The surface covered by the binder was a lysine-rich patch of strands and loops, including the C-terminal tail, on a bacterial DUF2442 domain-containing protein. The binder was an antibody Fv, a heavy and a light variable domain, with residues numbered sequentially along each chain. Structures and outcomes alike were computed; nothing here was measured in an assay.

Target sequence: MNPRVKDVKPNQDYTITLTFDNNEVKIFDMKPYLNKGIFEELNDINLFNTVKPFLGSIQWKNGQDLCPDTLYLDSKSLTKVSS

Starting antibody: VH: EVQLVQSGAEVKKPGASVKVSCKASGYTFTSYYMSWVRQAPGQRLEWMGYINPSSGSTKYNEKFTGRVTITRDTSASTAYMELSSLRSEDTAVYYCARDLFDLDYDPFNIFAYWGQGTLVTVSS VL: DIQMTQSPSSLSASVGDRVTITCRASQDIDDLLNWYQQKPGKAPKLLLYYADFLHSGVPSRFSGSGSGTDYTLTISSLQPEDFATYFCQQAYADPATFGGGTKVEIK

Backbone model:
């Protein structure tokens, strides 16, 4: 039972910063998706920036979404050790 | 189109100081950390420090503590690096480099955009 | 400081070859590893970040892999413009530290 998305921030490089309900912050790379079917529209940065949390996952204005388990398992942690 | 344009090459004597400028354009200057990185001839890149251009807050590599000062002028969208008490081993190309992502608690240290470099030569 | 060790220090390859460059960190860096390309007299250019995220505008023949302490940059089919020096850099802890580089030369 993986954590679910509670917040999302789109980034200029077509990555998204996800905050999960266990307070983990992870980054997910959308670039591999941008040449695939319904996700091709997200090359428009204005549409990409419409992403919101939706039912434990995310959704864009035109209805594109992703599996919440994919978001958690394929994202990278933003944990950095400051000196 | 993000651009970082640095000041021209400098020739200095040991014991002098140098101040290199980095003028930013094509983005909001105060929204991204700026680092300074140098490369001596035939050597690896060396991170010197960064500045938060919004607050002016800095962090330096301890290797350079006491000799490096990083500043900015927000009205000119320009960062500066000053290195004092120059030695011959400070001969290097000095780069400014902008972080990929906008500001957070700490910089991400993903150097997505680089200035063209400024050669500083220290010779007697 | 986290030490970054690259291998090989140089290699010779032909256009079309698959090239693999390795980078080892002195401790676990949690995929916080970046790759850069540098040509003589030029600033470094970011290729990959977070070990395997391709930076915008970088050709898809560049890919990254690895985890923990061991990371790899792969060029699937070397092009004439890919002859350069490649550096890894850890972003896990300050100070950021760079590998010694791998020079890729024409065979």
């Amino acid at each position: 039972m993986n954590p679910r998305v509670k917040d999302v921030k789109p980034n200029q490089d077509y990555t998204i910063t996800l905050t999960f309900d266990n307070n983990e912050v992870k980054i997910f790379d959308m670039k591999p998706y941008l040449n695939k079917g319904i996700f091709e529209e997200l090359n428009d940065i204005n549409l990409f920036n419409t992403v919101k949390p939706f039912l434990g996952s995310i959704q864009w204005k035109n209805g594109q979404d992703l599996c919440p388990d994919t978001l958690y398992l394929d994202s990278k942690s933003l944990t950095k050790v400051s000196s | 189109e993000v651009q970082l344009v640095q000041s021209g090459a400098e020739v200095k004597k040991p014991g002098a100081s140098v101040k290199v400028s980095c003028k930013a354009s094509g983005y909001t200057f105060t929204s991204y950390y700026m680092s300074w990185v140098r490369q001596a001839p035939g050597q690896r890149l060396e991170w010197m420090g960064y500045i938060n251009p919004s607050s002016g807050s800095t962090k330096y590599n301890e290797k350079f503590t006491g000799r490096v000062t990083i500043t900015r002028d927000t009205s000119a969208s320009t960062a500066y690096m000053e290195l004092s008490s120059l030695r011959s081993e400070d001969t290097a190309v000095y780069y400014c480099a902008r972080d990929l992502f906008d500001l957070d608690y700490d910089p991400f240290n993903i150097f997505a955009y680089w200035g063209q470099g400024t050669l500083v030569t220290v010779s007697s | 400081d986290i030490q970054m060790t690259q291998s090989p220090s140089s290699l010779s390859a032909s256009v079309g070859d698959r090239v693999t460059i390795t980078c080892r960190a002195s401790q676990d860096i949690d995929d916080l590893l970046n790759w850069y390309q540098q040509k003589p007299g030029k600033a470094p250019k970011l290729l990959l970040y977070y070990a395997d995220f391709l930076h915008s505008g970088v050709p898809s023949r560049f890919s990254g892999s690895g985890s923990g302490t061991d990371y790899t940059l792969t060029i699937s089919s070397l092009q004439p413009e890919d002859f350069a020096t490649y550096f890894c850099q850890q972003a896990y802890a300050d100070p950021a530290t760079f590998g010694g580089g791998t020079k890729v030369e024409i065979k």

In the starting model, the light chain covered one side of the patch. Its Phe53 lay across target Thr15, Ile27, Asp29 and Lys76, while its Asp31 and Asp52 formed salt bridges with target Lys76 and its Asp94 with target Lys80. The third heavy-chain loop covered the rest: Phe101 packed against target Asn11, Asp13 and Ile27, Asp102 paired with target Lys9, and Phe108 rested on target Leu78. Each design altered the incumbent, the best binder so far, and displaced it only if predicted to be better.

The first design combined light Tyr50→Ile with light Phe53→Val, and was predicted to be equivalent to the incumbent, which therefore stayed. Ile50 kept the contacts of Tyr50 with target Ile27 and Leu78 and added Lys76. Val53 retained only Asp29 of the four residues Phe53 had touched. Both newcomers were nonpolar, which may be why the smaller side chains were tolerated.

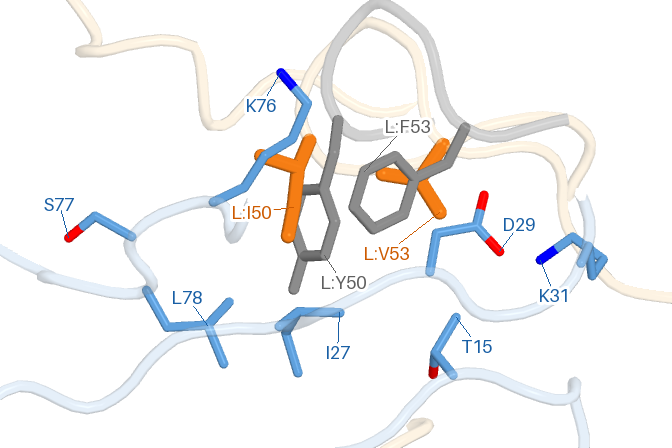
Light Tyr50→Ile and Phe53→Val, with the old side chains in gray, the new in orange and target residues, including Ile27, Asp29, Lys76 and Leu78, in blue. These views use one predicted model apiece and draw its polar contacts as dashes; the description keeps to bonds found in a majority of the models.

The second design carried heavy Asn109→Ala, light Ala91→Gly and light Ala93→Ile. It is best thought of as a large predicted upgrade to binding, and all three replacements were carried forward. The original residues had made only marginal contact with target Lys80 and Val81. Gly91 now formed a backbone hydrogen bond to Lys80, and Ile93 packed against Val81, plausibly because a larger nonpolar side chain suited that valine. Ala109 made no steady contact, yet heavy Tyr105 gained packing and a hydrogen bond at target Asn11. The gain belonged to the three together.

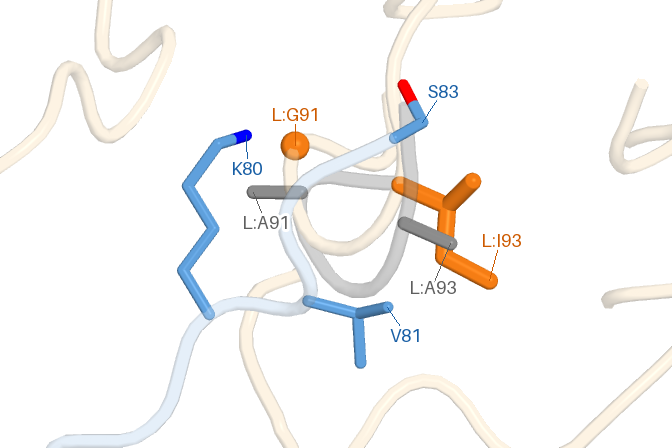
Light Ala93→Ile and Ala91→Gly beside target Lys80, Val81 and Ser83.

Heavy Lys59→Thr, heavy Phe101→Thr and light Phe53→Arg came next, a combination that probably impaired binding severely, according to the prediction. It was dropped. In the incumbent, Lys59 hydrogen-bonded to target Ser83, including its backbone, and the two phenylalanines packed around Ile27. The variant's placement was too uncertain for new contacts to be read. Losing two aromatic rings and a long basic side chain offers a likely, though undivided, explanation.

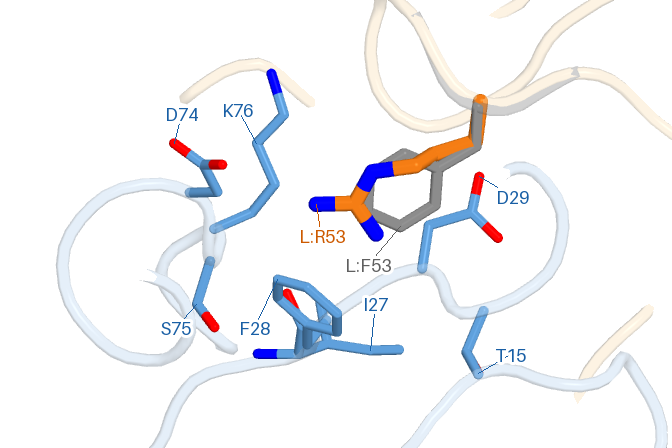
Light Phe53→Arg, laid onto the earlier design's pose, near target Thr15, Ile27, Asp29 and Lys76.

With heavy Lys59→Asn and light Phe53→Trp, the binder was predicted to bind the target much less readily, and the incumbent stood. Trp53 touched the same four target residues as Phe53, so its own contacts did not explain the drop. Asn59, however, lost the hydrogen bonds to target Ser83, perhaps because its side chain was shorter. Light Asp31 also lost its salt bridge with Lys76.

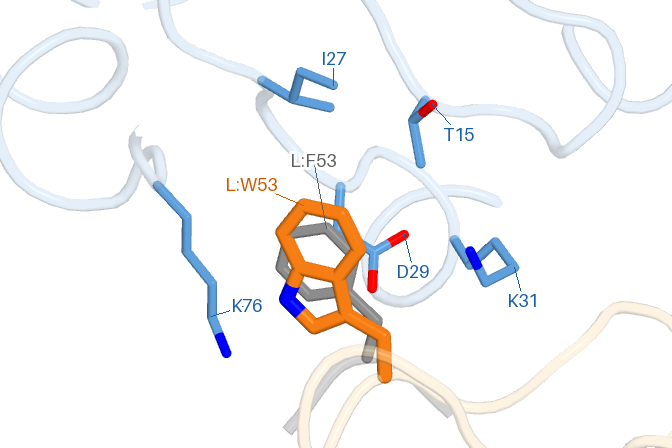
Light Phe53→Trp among target Thr15, Ile27, Asp29, Lys31 and Lys76.

Heavy Tyr105→Phe and heavy Phe108→Trp probably left the binder holding the target much less tightly, as modelled, and neither was kept. Tyr105 had hydrogen-bonded to target Asn11 and Thr17. Phe105 still packed on Thr17 and Leu78 but, without a hydroxyl, could not replace those bonds. Trp108 moved from Leu78 to Lys80, and heavy Asp104 lost its salt bridge with Lys9. The two changes could not be separated.

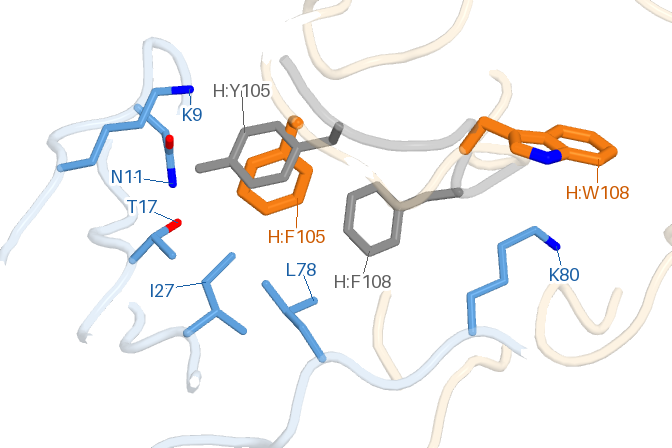
Heavy Tyr105→Phe and Phe108→Trp near target Asn11, Thr17, Leu78 and Lys80.

For the design with light Tyr92→Leu and light Asp94→Thr, predicted binding to the target probably deteriorated sharply, leaving the incumbent in place. Tyr92 had packed on target Lys80 and Val81 and shared a backbone-to-backbone hydrogen bond with Val81; Asp94 had held Lys80 through a salt bridge. The new arrangement could not be modelled reliably. Threonine carries no charge to pair with lysine, a probable part of the loss.

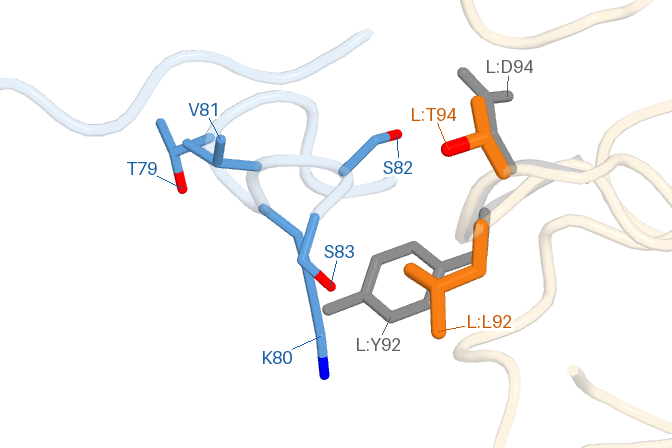
Light Tyr92→Leu and Asp94→Thr against target Thr79, Lys80, Val81, Ser82 and Ser83.

Light Phe53→Glu, light His55→Tyr and light Asp94→Tyr followed; relative to the incumbent, the trio was predicted to be much worse and was set aside. His55 had made no steady contact, so the more telling exchanges were probably at positions 53 and 94. One put a charge where an aromatic ring had packed on target Thr15 and Ile27, and the other removed the charge facing Lys80. No dependable pose emerged to show more.

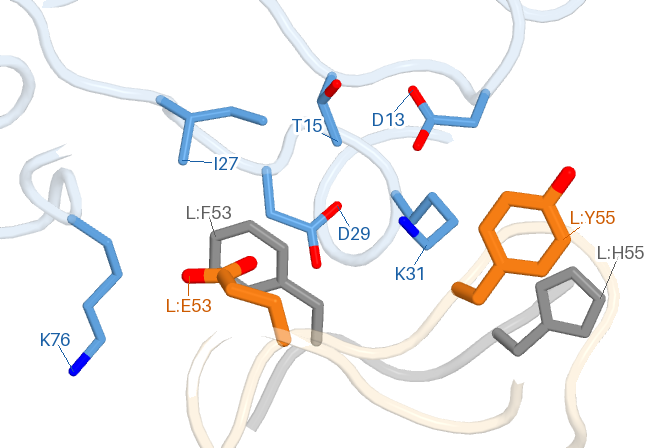
Light Phe53→Glu and His55→Tyr near target Thr15, Ile27, Lys31 and Lys76.

Light Ala51→Ile, light Phe53→Trp and light Gly91→Asp amounted to a large predicted downgrade to binding, and the incumbent was retained. Trp53 kept every contact of Phe53 and added target Phe28. Asp91, by contrast, lost the backbone hydrogen bond to Lys80, and its negative charge did not make up for this; the bulkier residue may have disturbed the backbone there. Hydrogen bonds from heavy Lys59 to Ser83 and heavy Tyr105 to Asn11 disappeared as well.

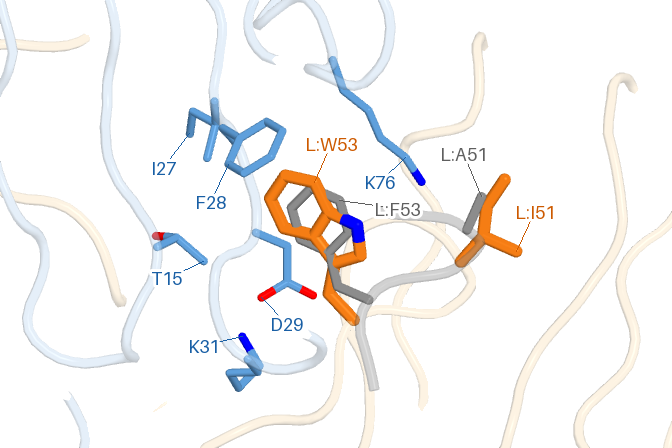
Light Phe53→Trp and Ala51→Ile around target Ile27, Phe28, Asp29 and Lys76.

Light Asp30→Ile with light Phe53→Lys probably impaired binding, and by a wide margin in the prediction, so neither entered the incumbent. Asp30 had only grazed target Ser77 and Thr79. Lys53 replaced a ring that had packed on Thr15 and Ile27 with a charged chain, and it also stood to meet the like charge of Lys76. The pose was too doubtful to test that inference.

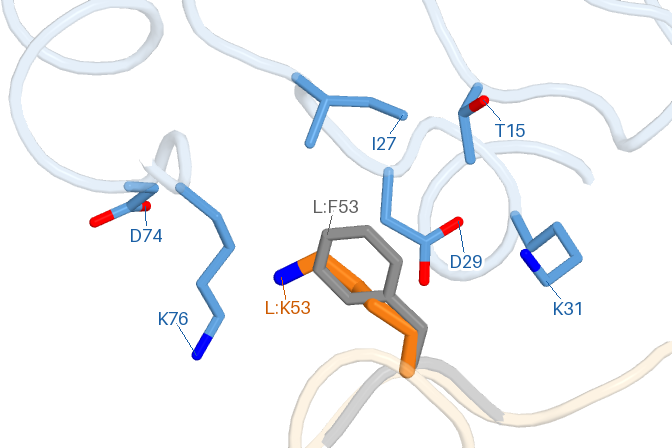
Light Phe53→Lys, laid onto the earlier design's pose, near target Thr15, Ile27, Asp29 and Lys76.

Carrying heavy Phe108→Ile, light Phe53→Tyr and light His55→Gly, the binder was expected to bind the target far less readily, and the incumbent again remained. Ile108 still packed on target Leu78. The side chain of Tyr53 hydrogen-bonded to the backbone of Ile27 but no longer packed on Ile27 or Thr15, so the added polar bond apparently did not offset the change. Contacts from heavy Phe101, heavy Tyr105 and light Gly91 were also lost, and no single replacement could be blamed.

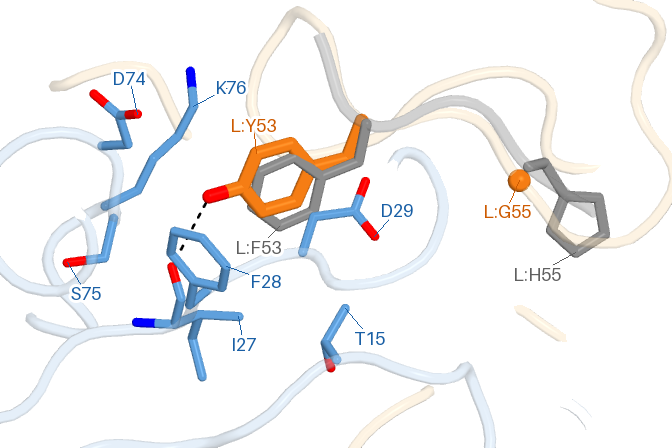
Light Phe53→Tyr and His55→Gly near target Thr15, Ile27, Asp29 and Lys76.

Heavy Phe101→Ala, light Asp52→Ala and light Phe53→Trp together probably left the binder gripping the target much less tightly, by the model's estimate, and were discarded. Phe101 had packed on target Asn11, Asp13 and Ile27, and Asp52 had paired with Lys76. Alanine supplies neither a ring nor a charge, which fits the loss, although the variant could not be placed confidently.

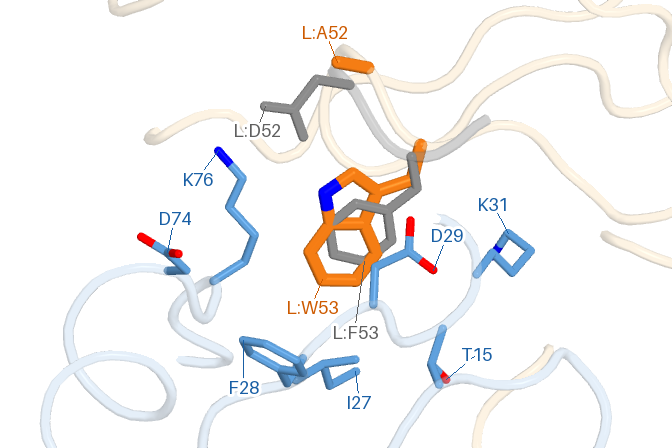
Light Phe53→Trp and Asp52→Ala near target Ile27, Asp29, Lys31 and Lys76.

For the variant with heavy Tyr32→Thr, heavy Phe108→Tyr and light Tyr92→Thr, predicted binding probably deteriorated greatly, and the incumbent was unchanged. Tyr32 had made only slight contact with target Gln12, whereas Phe108 packed on Leu78 and light Tyr92 on Lys80 and Val81. Loss of the ring at light position 92 was a plausible contributor, but with no trustworthy pose the shares remained unknown.

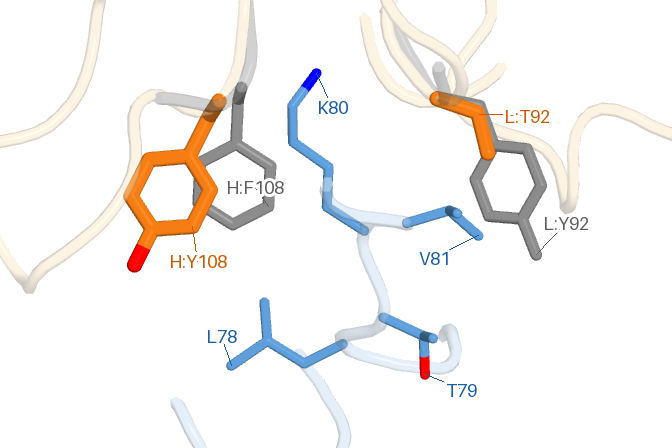
Light Tyr92→Thr and heavy Phe108→Tyr, laid onto the earlier design's pose, near target Leu78, Thr79, Lys80 and Val81.

Heavy Ala109→Asn and light Gly91→Ala restored two starting residues while leaving light Ile93 in place. Measured against the incumbent, this design was predicted to be much worse, and it was rejected. Ala91 lost the backbone hydrogen bond to target Lys80, and Asn109 offered only a glancing touch there. Even one added methyl group may have disfavored the glycine's arrangement. Ile93 alone evidently did not account for the whole of the earlier predicted gain.

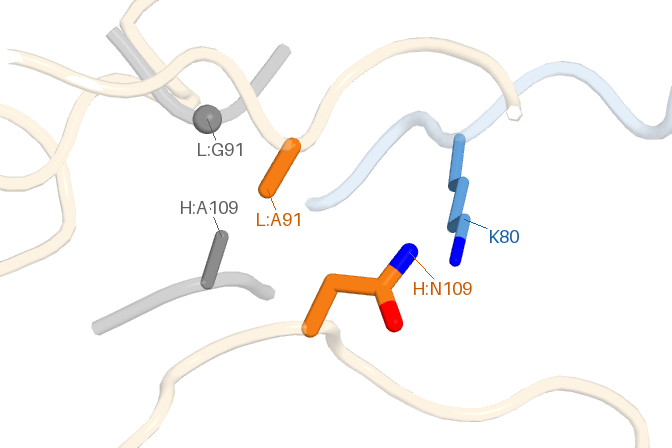
Light Gly91→Ala and heavy Ala109→Asn beside target Lys80.

Heavy Tyr105→Gln and light Leu54→Ser were, in the prediction, a severe downgrade to binding, and the incumbent held. Ser54 gained a backbone hydrogen bond to target Lys31. Gln105, however, merely skimmed Thr17 and Leu78, having lost the packing and hydrogen bonds of Tyr105. A polar side chain without an aromatic ring was probably a poor substitute.

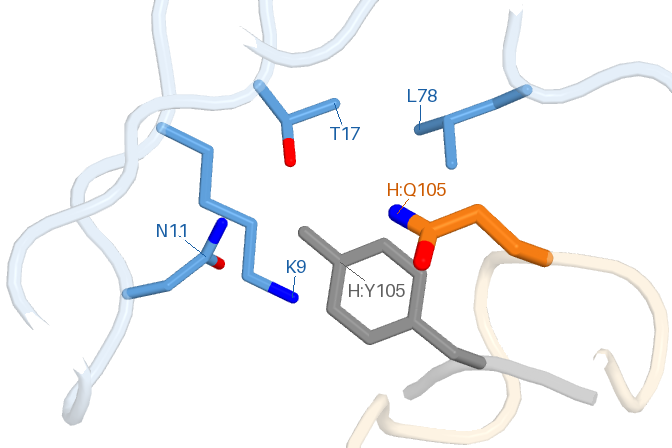
Heavy Tyr105→Gln near target Lys9, Asn11, Thr17 and Leu78.

Heavy Leu100→Asn and heavy Asp106→Glu probably improved binding, by a plain margin in the prediction, and both were carried forward. Leu100 had packed on target Asp13; Asn100 hydrogen-bonded to it instead, a more natural match for a charged residue. Glu106, like Asp106, made only marginal contact with Ser82, so the visible change lay at position 100, although the pair was never separated.

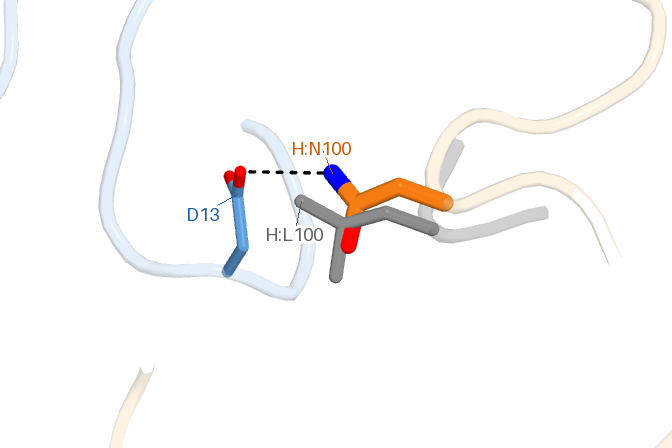
Heavy Leu100→Asn beside target Asp13.

This last design was the overall best, predicted to be far better than the starting antibody. It carried heavy Leu100→Asn, Asp106→Glu and Asn109→Ala, with light Ala91→Gly and Ala93→Ile.

Final antibody: VH: EVQLVQSGAEVKKPGASVKVSCKASGYTFTSYYMSWVRQAPGQRLEWMGYINPSSGSTKYNEKFTGRVTITRDTSASTAYMELSSLRSEDTAVYYCARDNFDLDYEPFAIFAYWGQGTLVTVSS VL: DIQMTQSPSSLSASVGDRVTITCRASQDIDDLLNWYQQKPGKAPKLLLYYADFLHSGVPSRFSGSGSGTDYTLTISSLQPEDFATYFCQQGYIDPATFGGGTKVEIK

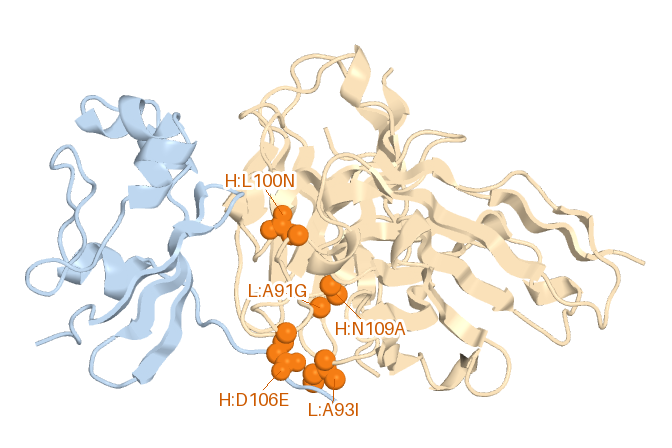
The whole final complex, with the target in pale blue, the binder in pale orange and the side chains that differ from the start as orange spheres.

Taken together, the predictions favored a binder that met this target's lysines with acids and its small nonpolar patches with rings. Light Asp31 and Asp52 faced target Lys76, light Asp94 faced Lys80 and heavy Asp104 faced Lys9; uncharged replacements at light 52 and 94 appeared only in much weaker designs. Light Phe53 was best kept: valine was tolerated once, in the starting antibody, whereas every design with a charged residue, tryptophan or tyrosine there fell sharply, always alongside other changes. Heavy Tyr105 seemed to need both its ring and its hydroxyl, and heavy Phe101 and Phe108 and light Tyr92 were also safest as aromatic residues already in place. Heavy Lys59 was worth retaining for Ser83. Beside Lys80, the predictions favored glycine at light 91 together with alanine at heavy 109, and isoleucine at light 93 suited Val81. Asparagine at heavy 100 suited Asp13, though its share of the final gain was unresolved. The features to avoid were charge at light 53, side-chain bulk at light 91 and the loss of acids facing lysine.